Student: The target is a DinB family protein from the Bacteroidota/Chlorobiota group: MLSTRLFRELYHHMEWADAEVWRAISQTAEAEGDQALHDKLYHTHATQRVFLQLWSGESIDRYDPSRFSSLKEIYEWVQSYHDNATQFLSSLNDADLDNPLLIPWSRMFERALGKPPEPTTLGETLFQVANHTTYHRGQINSRLRELGGEPPLVDYIAWIWGGRPEPVWKSY

The starting binder is a nanobody, numbered sequentially along its chain: QVQLQESGGGLVQPGGSLRLSCAASGSSIGRLRMGWYRQPPGKQREWVATIYPEGYILYADSVKGRFAISRDNAKNTVYLQMNDLKPEDTAVYYCNAWKGYKRSWGQGTQVTVSS

Modelled complex:
Amino acid sequence: MLSTRLFRELYHHMEWADAEVWRAISQTAEAEGDQALHDKLYHTHATQRVFLQLWSGESIDRYDPSRFSSLKEIYEWVQSYHDNATQFLSSLNDADLDNPLLIPWSRMFERALGKPPEPTTLGETLFQVANHTTYHRGQINSRLRELGGEPPLVDYIAWIWGGRPEPVWKSY
Amino acid sequence: QVQLQESGGGLVQPGGSLRLSCAASGSSIGRLRMGWYRQPPGKQREWVATIYPEGYILYADSVKGRFAISRDNAKNTVYLQMNDLKPEDTAVYYCNAWKGYKRSWGQGTQVTVSS
């Protein structure tokens, strides 16, 4: 059973994990010049943001990997997402989670799917954002290690065992 | 931020019609995602209809074809036209609006469908 309590927990972990990974990135000298890392960070956080915009009825940002010239700019952009996502989730009720959601970009995938996309709900897309972020965070951490960095332990269960620590967003 | 006031509820016989209004203040509604929910007696609040800033409209299956949501930007008001009302439509009806990442609710208006 989907619940807004579960999603608030998942998104609280997601914010903490994002903050921990960004801290490790900031401590890795080779990260700033790495285009692969830049592109993956942008993609991951752009996806978080466009779904939040869709859910709330805000204007949806254009996808533009060249929008930011530095990791510091992406970092500052990411922090506002998490504040806004927390605010959004605090206004949800369990009754919202089964609401149908019209995703404007879904039709672009008809050829790859071989059929029109099936309908989705708000709750399914909340899961999608958390899952998508986790998937790409794994790729980000792998690249970070290749660059000589130290990926943090950010598993969901490790966050729980550690007492659900609050995210720490220091100056980049 | 956005204040919402519903009106137009009342007692109506099965098969009848009502039009609910949701007057907004504190913000123009033309760029807001807005909608209607209802809470039947003893049940959880349930979604009825949504109108997006672009004009897209979605309805719950239980009201599709009978209810119509609309918006009048000049009056800063959202409407719910309810036709062919049934006893199961009896509920408190709530208007809501999203501005930024916060949702505001009205106080609700009672609709009772009974002989």

Tutor: All structures and binding outcomes here come from computational prediction, and none has been measured experimentally.

Student: What does Arg33Leu do in the binder's CDR1?

Tutor: Predicted affinity rises. Arg33 lies against the target's Ser56 and hydrogen-bonds to the backbone of Trp55. Leucine gives up that bond but rests against both Ser56 and Gly57. A compact, nonpolar side chain may fit this end of the helix better than a long, charged one. This becomes the parent sequence.

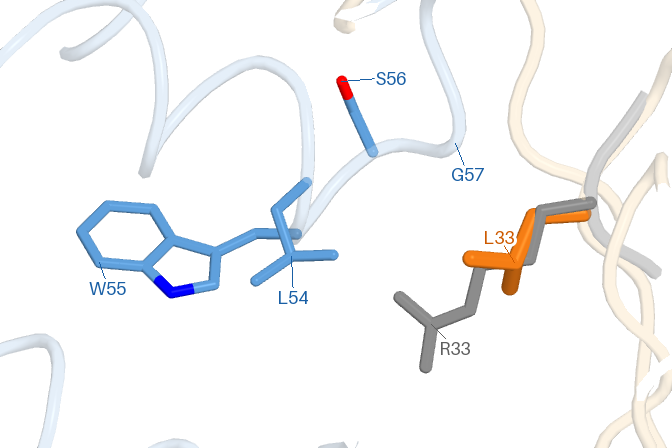
Arg33Leu near the target's Trp55, Ser56 and Gly57, with the old side chain gray, the new one orange and target residues blue. Each close-up shows one of several predicted models, with close polar atoms joined by dashes; the discussion ignores those that don't recur across predictions.

Student: And Tyr101Leu, in CDR3?

Tutor: It is predicted to diminish binding sharply. Tyr101 spans the target's Leu52, Ser56, Glu58, Asn84, Gln87 and Phe88. Leucine keeps Leu52, Asn84 and Gln87 but loses the rest, which suggests that being hydrophobic cannot replace the ring's reach and breadth.

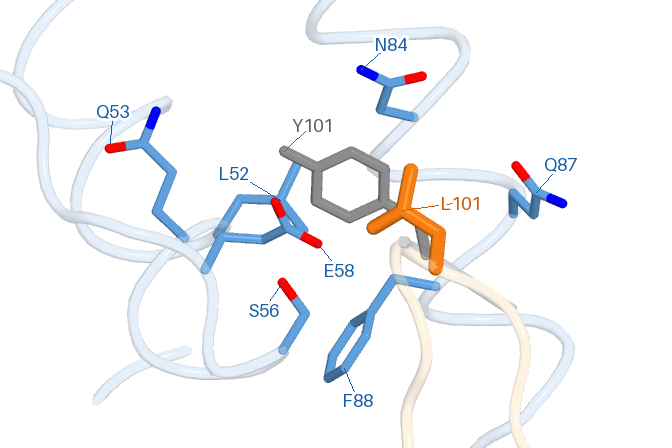
Tyr101Leu with the target's Leu52, Ser56, Glu58 and Phe88.

Student: What about Trp98Gln with Lys102Ser, both in CDR3?

Tutor: Predicted affinity falls steeply. In the parent sequence, Trp98 covers the target's Ser56, Phe88, Ser91 and Leu92, while Lys102 leans on Gln87. The variant cannot be placed reliably on the target. Removing a large ring from a partly hydrophobic patch is a plausible cause, but either substitution could be responsible.

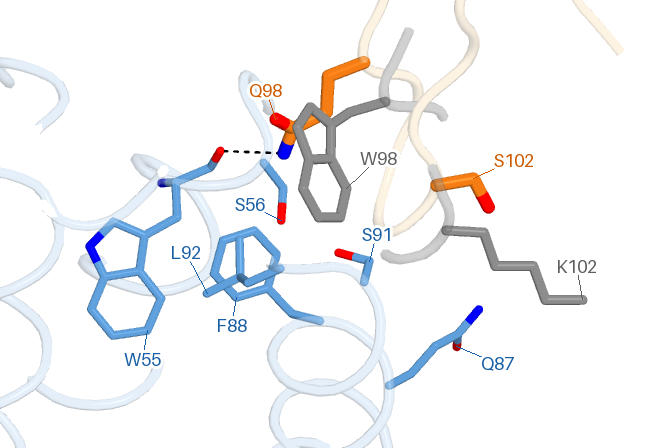
Trp98Gln and Lys102Ser with the target's Gln87, Phe88, Ser91 and Leu92.

Student: How does Tyr101Thr fare?

Tutor: Predicted affinity falls. Threonine touches the target's Leu52, Asn84, Gln87 and Phe88 and adds a hydrogen bond to Gln87, which may soften the loss. Like leucine, though, it misses Ser56 and Glu58.

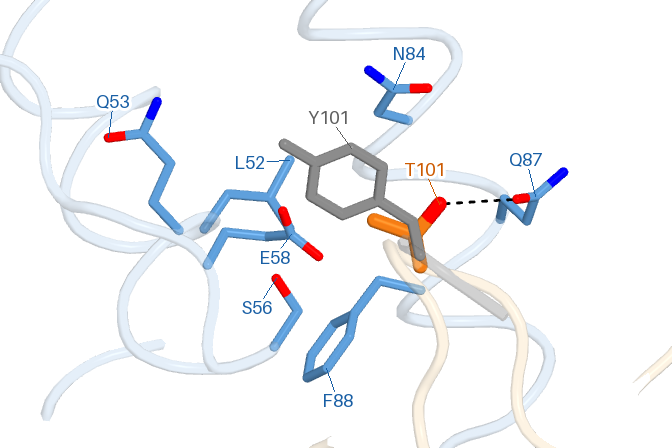
Tyr101Thr with the target's Ser56, Glu58, Gln87 and Phe88.

Student: Suppose Tyr56Lys in CDR2 is paired with Tyr101Arg.

Tutor: The pair is predicted to diminish binding greatly. The binder's Tyr56 normally rests on the target's Leu102, so both substitutions put a flexible, charged chain where a ring meets a leucine. The resulting complex is too uncertain to interpret, and the two effects cannot be separated.

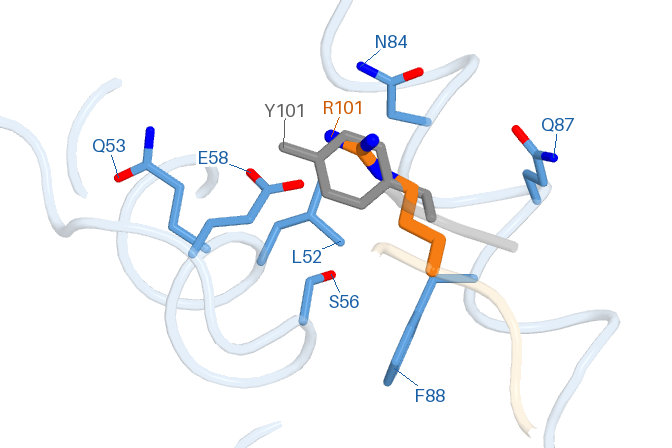
Tyr101Arg with the target's Leu52, Glu58 and Phe88.

Student: What happens with Tyr52Asp, in CDR2?

Tutor: Predicted affinity falls a long way, and no dependable binding arrangement emerges. The binder's Tyr52 only grazes the target's Leu54, Leu101 and Leu102, so lost contact hardly explains this. A negative charge beside those leucines may be costly.

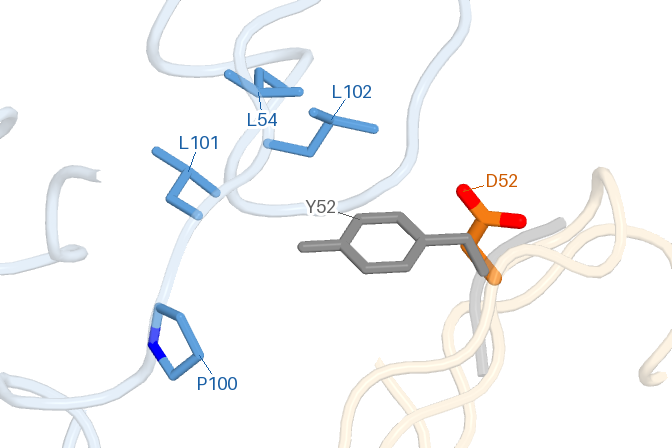
Tyr52Asp, overlaid on the parent's pose, with the target's Leu54, Leu101 and Leu102.

Student: And Tyr101Lys alone?

Tutor: It is predicted to diminish binding severely, leaving the nanobody's placement uncertain. Lysine is long and could in principle pair with the target's Glu58, but it lacks the flat face that tyrosine offers to Leu52 and its neighbors. Length alone seems insufficient.

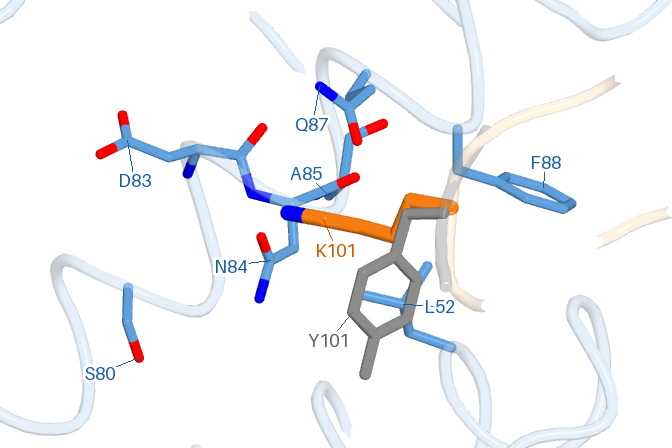
Tyr101Lys, overlaid on the parent's pose, with the target's Leu52, Asn84 and Phe88.

Student: What does Leu33Tyr do?

Tutor: Predicted affinity falls sharply, with no trustworthy model of the complex. Leucine sits against the target's Ser56 and Gly57, where a rigid ring may not fit. That agrees with leucine also outperforming the longer arginine.

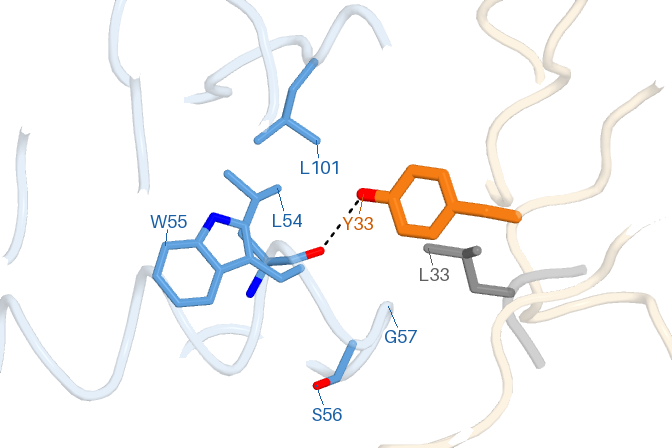
Leu33Tyr with the target's Trp55, Ser56 and Gly57.

Student: How about Pro53Thr in CDR2 together with Tyr101Ile?

Tutor: Together they are predicted to diminish binding greatly. Pro53 touches the target's Gly57 in the parent sequence, but the variant's contacts cannot be established. Losing Tyr101 could suffice, given the earlier rounds, so this says little about threonine at 53.

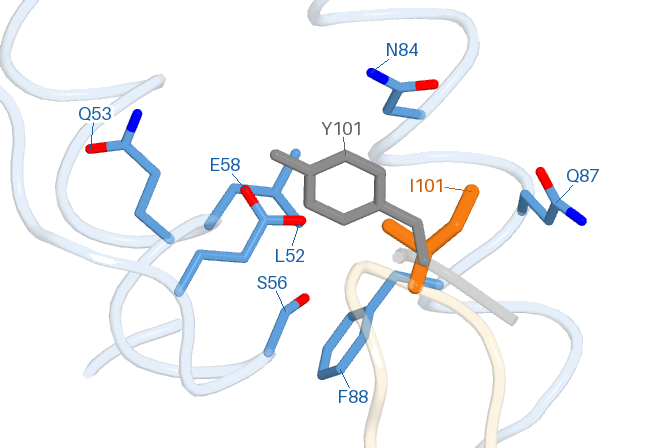
Tyr101Ile with the target's Leu52, Ser56, Glu58 and Phe88.

Student: What comes of Arg103Thr, in CDR3?

Tutor: A large fall in predicted affinity. Arg103 forms a salt bridge with the target's Asp96 and a hydrogen bond to the backbone of Ser91. Threonine is short and uncharged, so it probably cannot replace them, and the variant finds no convincing position on the target.

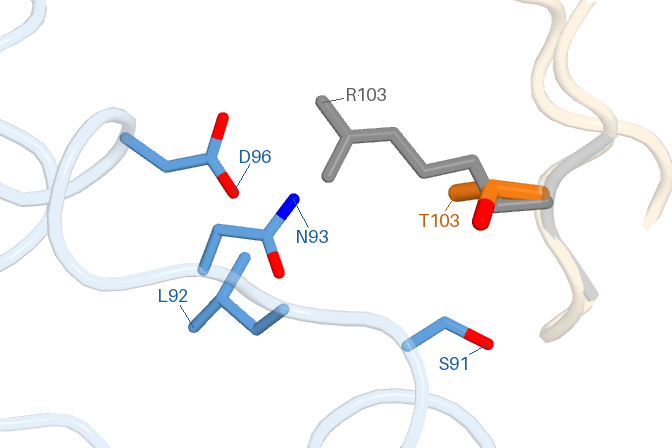
Arg103Thr, overlaid on the parent's pose, with the target's Ser91 and Asp96.

Student: And Arg103Ile?

Tutor: This too is predicted to diminish binding sharply, again without a reliable complex. Isoleucine's side chain offers neither a charge for the target's Asp96 nor a hydrogen-bond donor for Ser91. Both results suggest that this spot needs arginine's charged tip.

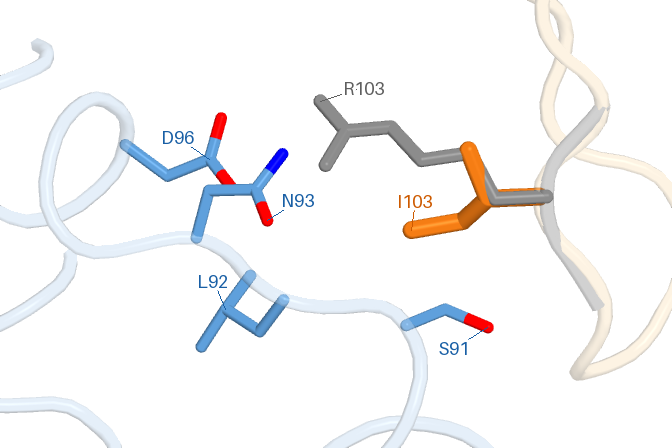
Arg103Ile, overlaid on the parent's pose, with the target's Ser91 and Asp96.

Student: What about Leu58Met in CDR2 with Tyr101Asp?

Tutor: Predicted affinity falls heavily, and the binding geometry is unresolved. The binder's Leu58 only brushes the target's Pro100, and methionine is a mild change. Aspartate removes the ring and could bring a negative charge near the target's Glu58, making it the likelier cause, though this round does not isolate it.

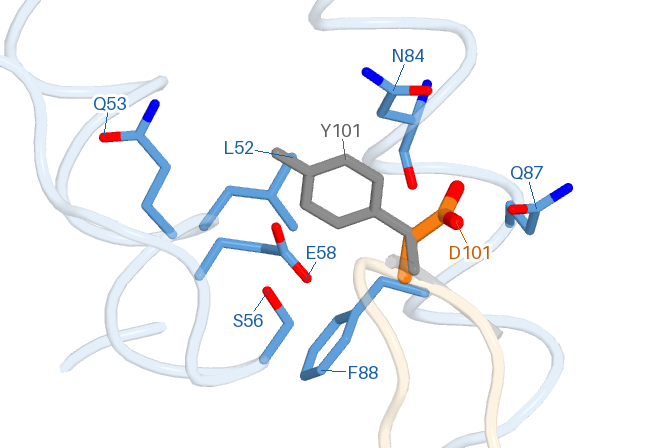
Tyr101Asp, overlaid on the parent's pose, with the target's Leu52, Glu58 and Phe88.

Student: How does Pro53Arg turn out?

Tutor: It is predicted to boost binding. Proline touches the target's Gly57, whereas arginine extends along the same loop to Ser59. A long, polar side chain may suit that loop, although no salt bridge to neighboring Glu58 appears. The binder's Arg103 also loses its hydrogen bond to Ser91, so the contacts explain the gain only partly. Arg53 joins Leu33 in the parent sequence.

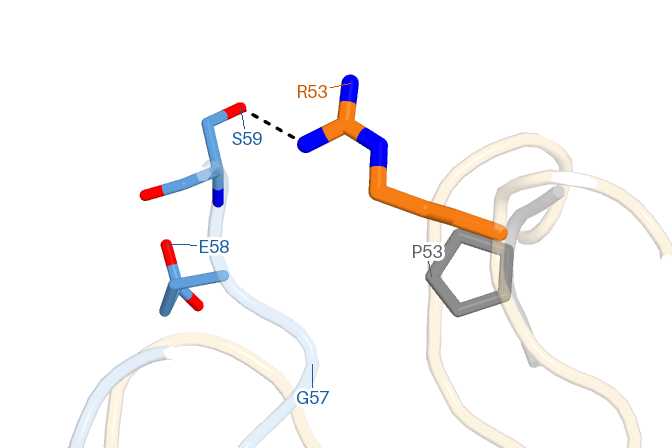
Pro53Arg with the target's Gly57, Glu58 and Ser59.

Student: And Lys102Pro?

Tutor: Predicted affinity falls steeply, and the complex cannot be modelled with confidence. Lys102 touches only the target's Gln87, but proline also restricts the backbone and removes its amide hydrogen. That could distort CDR3 between Tyr101 and Arg103.

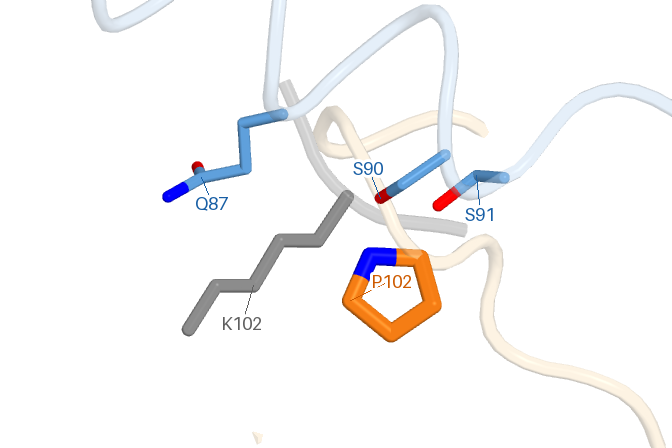
Lys102Pro, overlaid on the parent's pose, with the target's Gln87, Ser90 and Ser91.

Student: What does Trp98Thr do?

Tutor: It is predicted to diminish binding greatly, leaving no clear docking position. Threonine is probably too small to cover the target's Ser56, Phe88, Ser91 and Leu92. This time Trp98 changes alone, so the loss can be assigned to it.

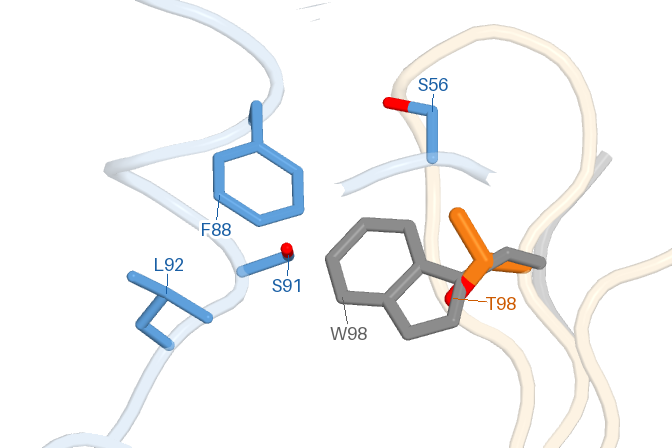
Trp98Thr with the target's Ser56, Phe88, Ser91 and Leu92.

Student: What about Tyr52Asn with Tyr56Asn?

Tutor: Predicted affinity rises. Tyr52 only skims the target's Pro100, Leu101 and Leu102, and Asn52 makes no consistent contact, while Asn56 keeps tyrosine's contact with Leu102. Elsewhere, the binder's Leu58 gains contact with Leu101 and Arg103 regains its hydrogen bond to Ser91, though Tyr101 loses a backbone hydrogen bond to Phe88.

Smaller, neutral side chains may let CDR2 settle against this target loop, and the contrast with Asp52 hints that charge was the trouble there. Neither substitution can be credited alone, and both enter the parent sequence.

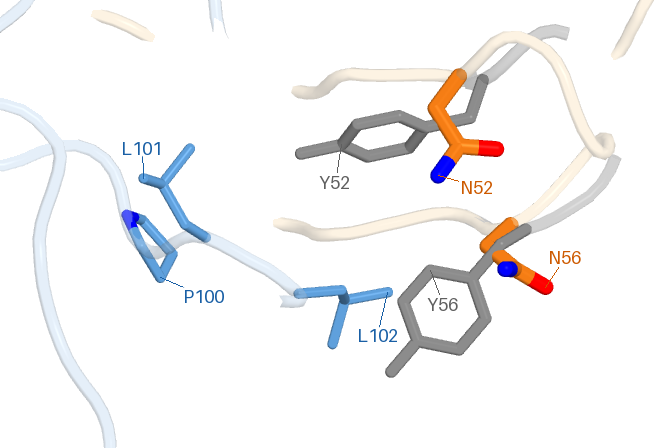
Tyr52Asn and Tyr56Asn with the target's Pro100, Leu101 and Leu102.

Student: How does Tyr101Leu behave in this parent sequence?

Tutor: Again predicted affinity falls sharply. Tyr101 now lies against the target's Leu52, Ser56, Glu58 and Asn84. Leucine keeps Leu52 and Asn84 and picks up Gln87, but misses Ser56 and Glu58, while the binder's Lys102 loses touch with Gln87. The ring's reach still appears to matter.

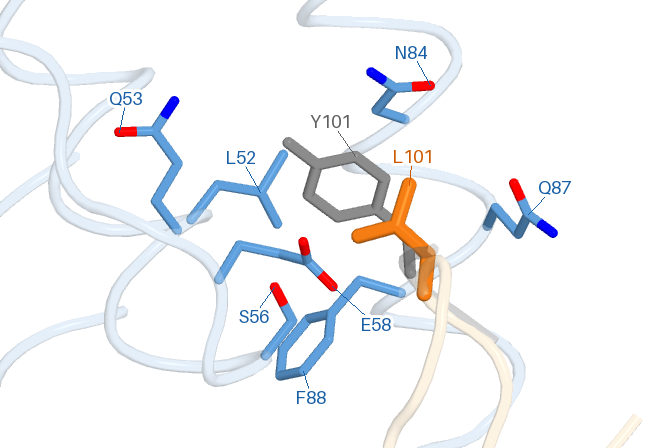
Tyr101Leu with the target's Leu52, Ser56, Glu58 and Gln87.

Student: And Leu58Tyr with Tyr101Gln?

Tutor: The combination is predicted to diminish binding severely, and its placement is unreliable. The binder's Leu58 now nestles against the target's Pro100, Leu101 and Leu102, where tyrosine might crowd it. Glutamine also removes the ring at 101, so either could contribute.

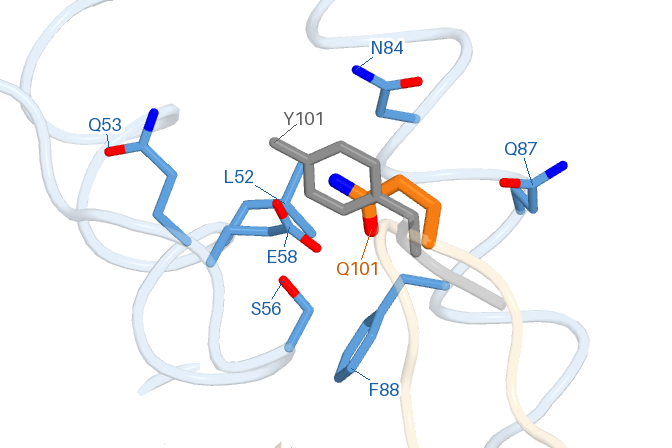
Tyr101Gln, overlaid on the parent's pose, with the target's Leu52, Ser56, Glu58 and Asn84.

Student: Which design comes out best overall?

Tutor: The one carrying Arg33Leu, Tyr52Asn, Pro53Arg and Tyr56Asn. Its interface is confidently modelled, and its predicted affinity is far above that of the starting nanobody: QVQLQESGGGLVQPGGSLRLSCAASGSSIGRLLMGWYRQPPGKQREWVATINREGNILYADSVKGRFAISRDNAKNTVYLQMNDLKPEDTAVYYCNAWKGYKRSWGQGTQVTVSS

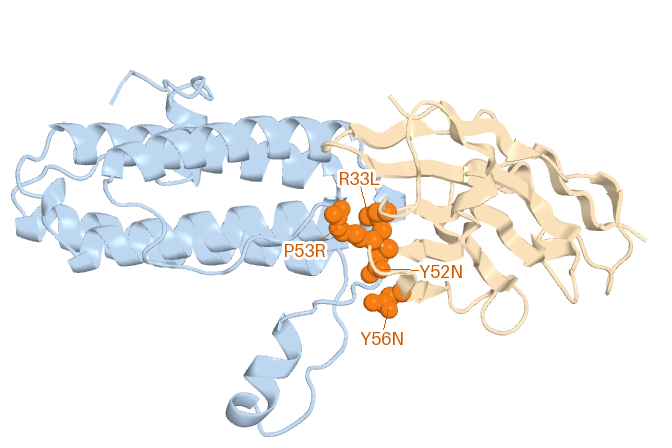
The final complex, with the target pale blue, the binder pale orange and side chains that differ from the start as orange spheres.

Student: What does this target want from a binder?

Tutor: The predictions favor keeping CDR3 intact: a large ring at Trp98 for the target's Phe88 and Leu92, tyrosine at 101 reaching from Leu52 to Ser56 and Glu58, and Arg103 pairing with Asp96. The binder's Gly100 also hydrogen-bonds to Glu58 through its backbone. In the framework, Tyr37 hydrogen-bonds to the target's Asp96 and Asn99, and Trp47 rests on Asn99 and Pro100, though none of these three binder positions is varied.

Around that core, the predictions favor compact leucine at 33, arginine at 53 reaching the target's Ser59, and neutral asparagines together at 52 and 56, with Leu58 against the target's Pro100 to Leu102. They disfavor tyrosine at 33, aspartate at 52, proline at 102, short uncharged side chains at 103, and giving up the ring at either 98 or 101.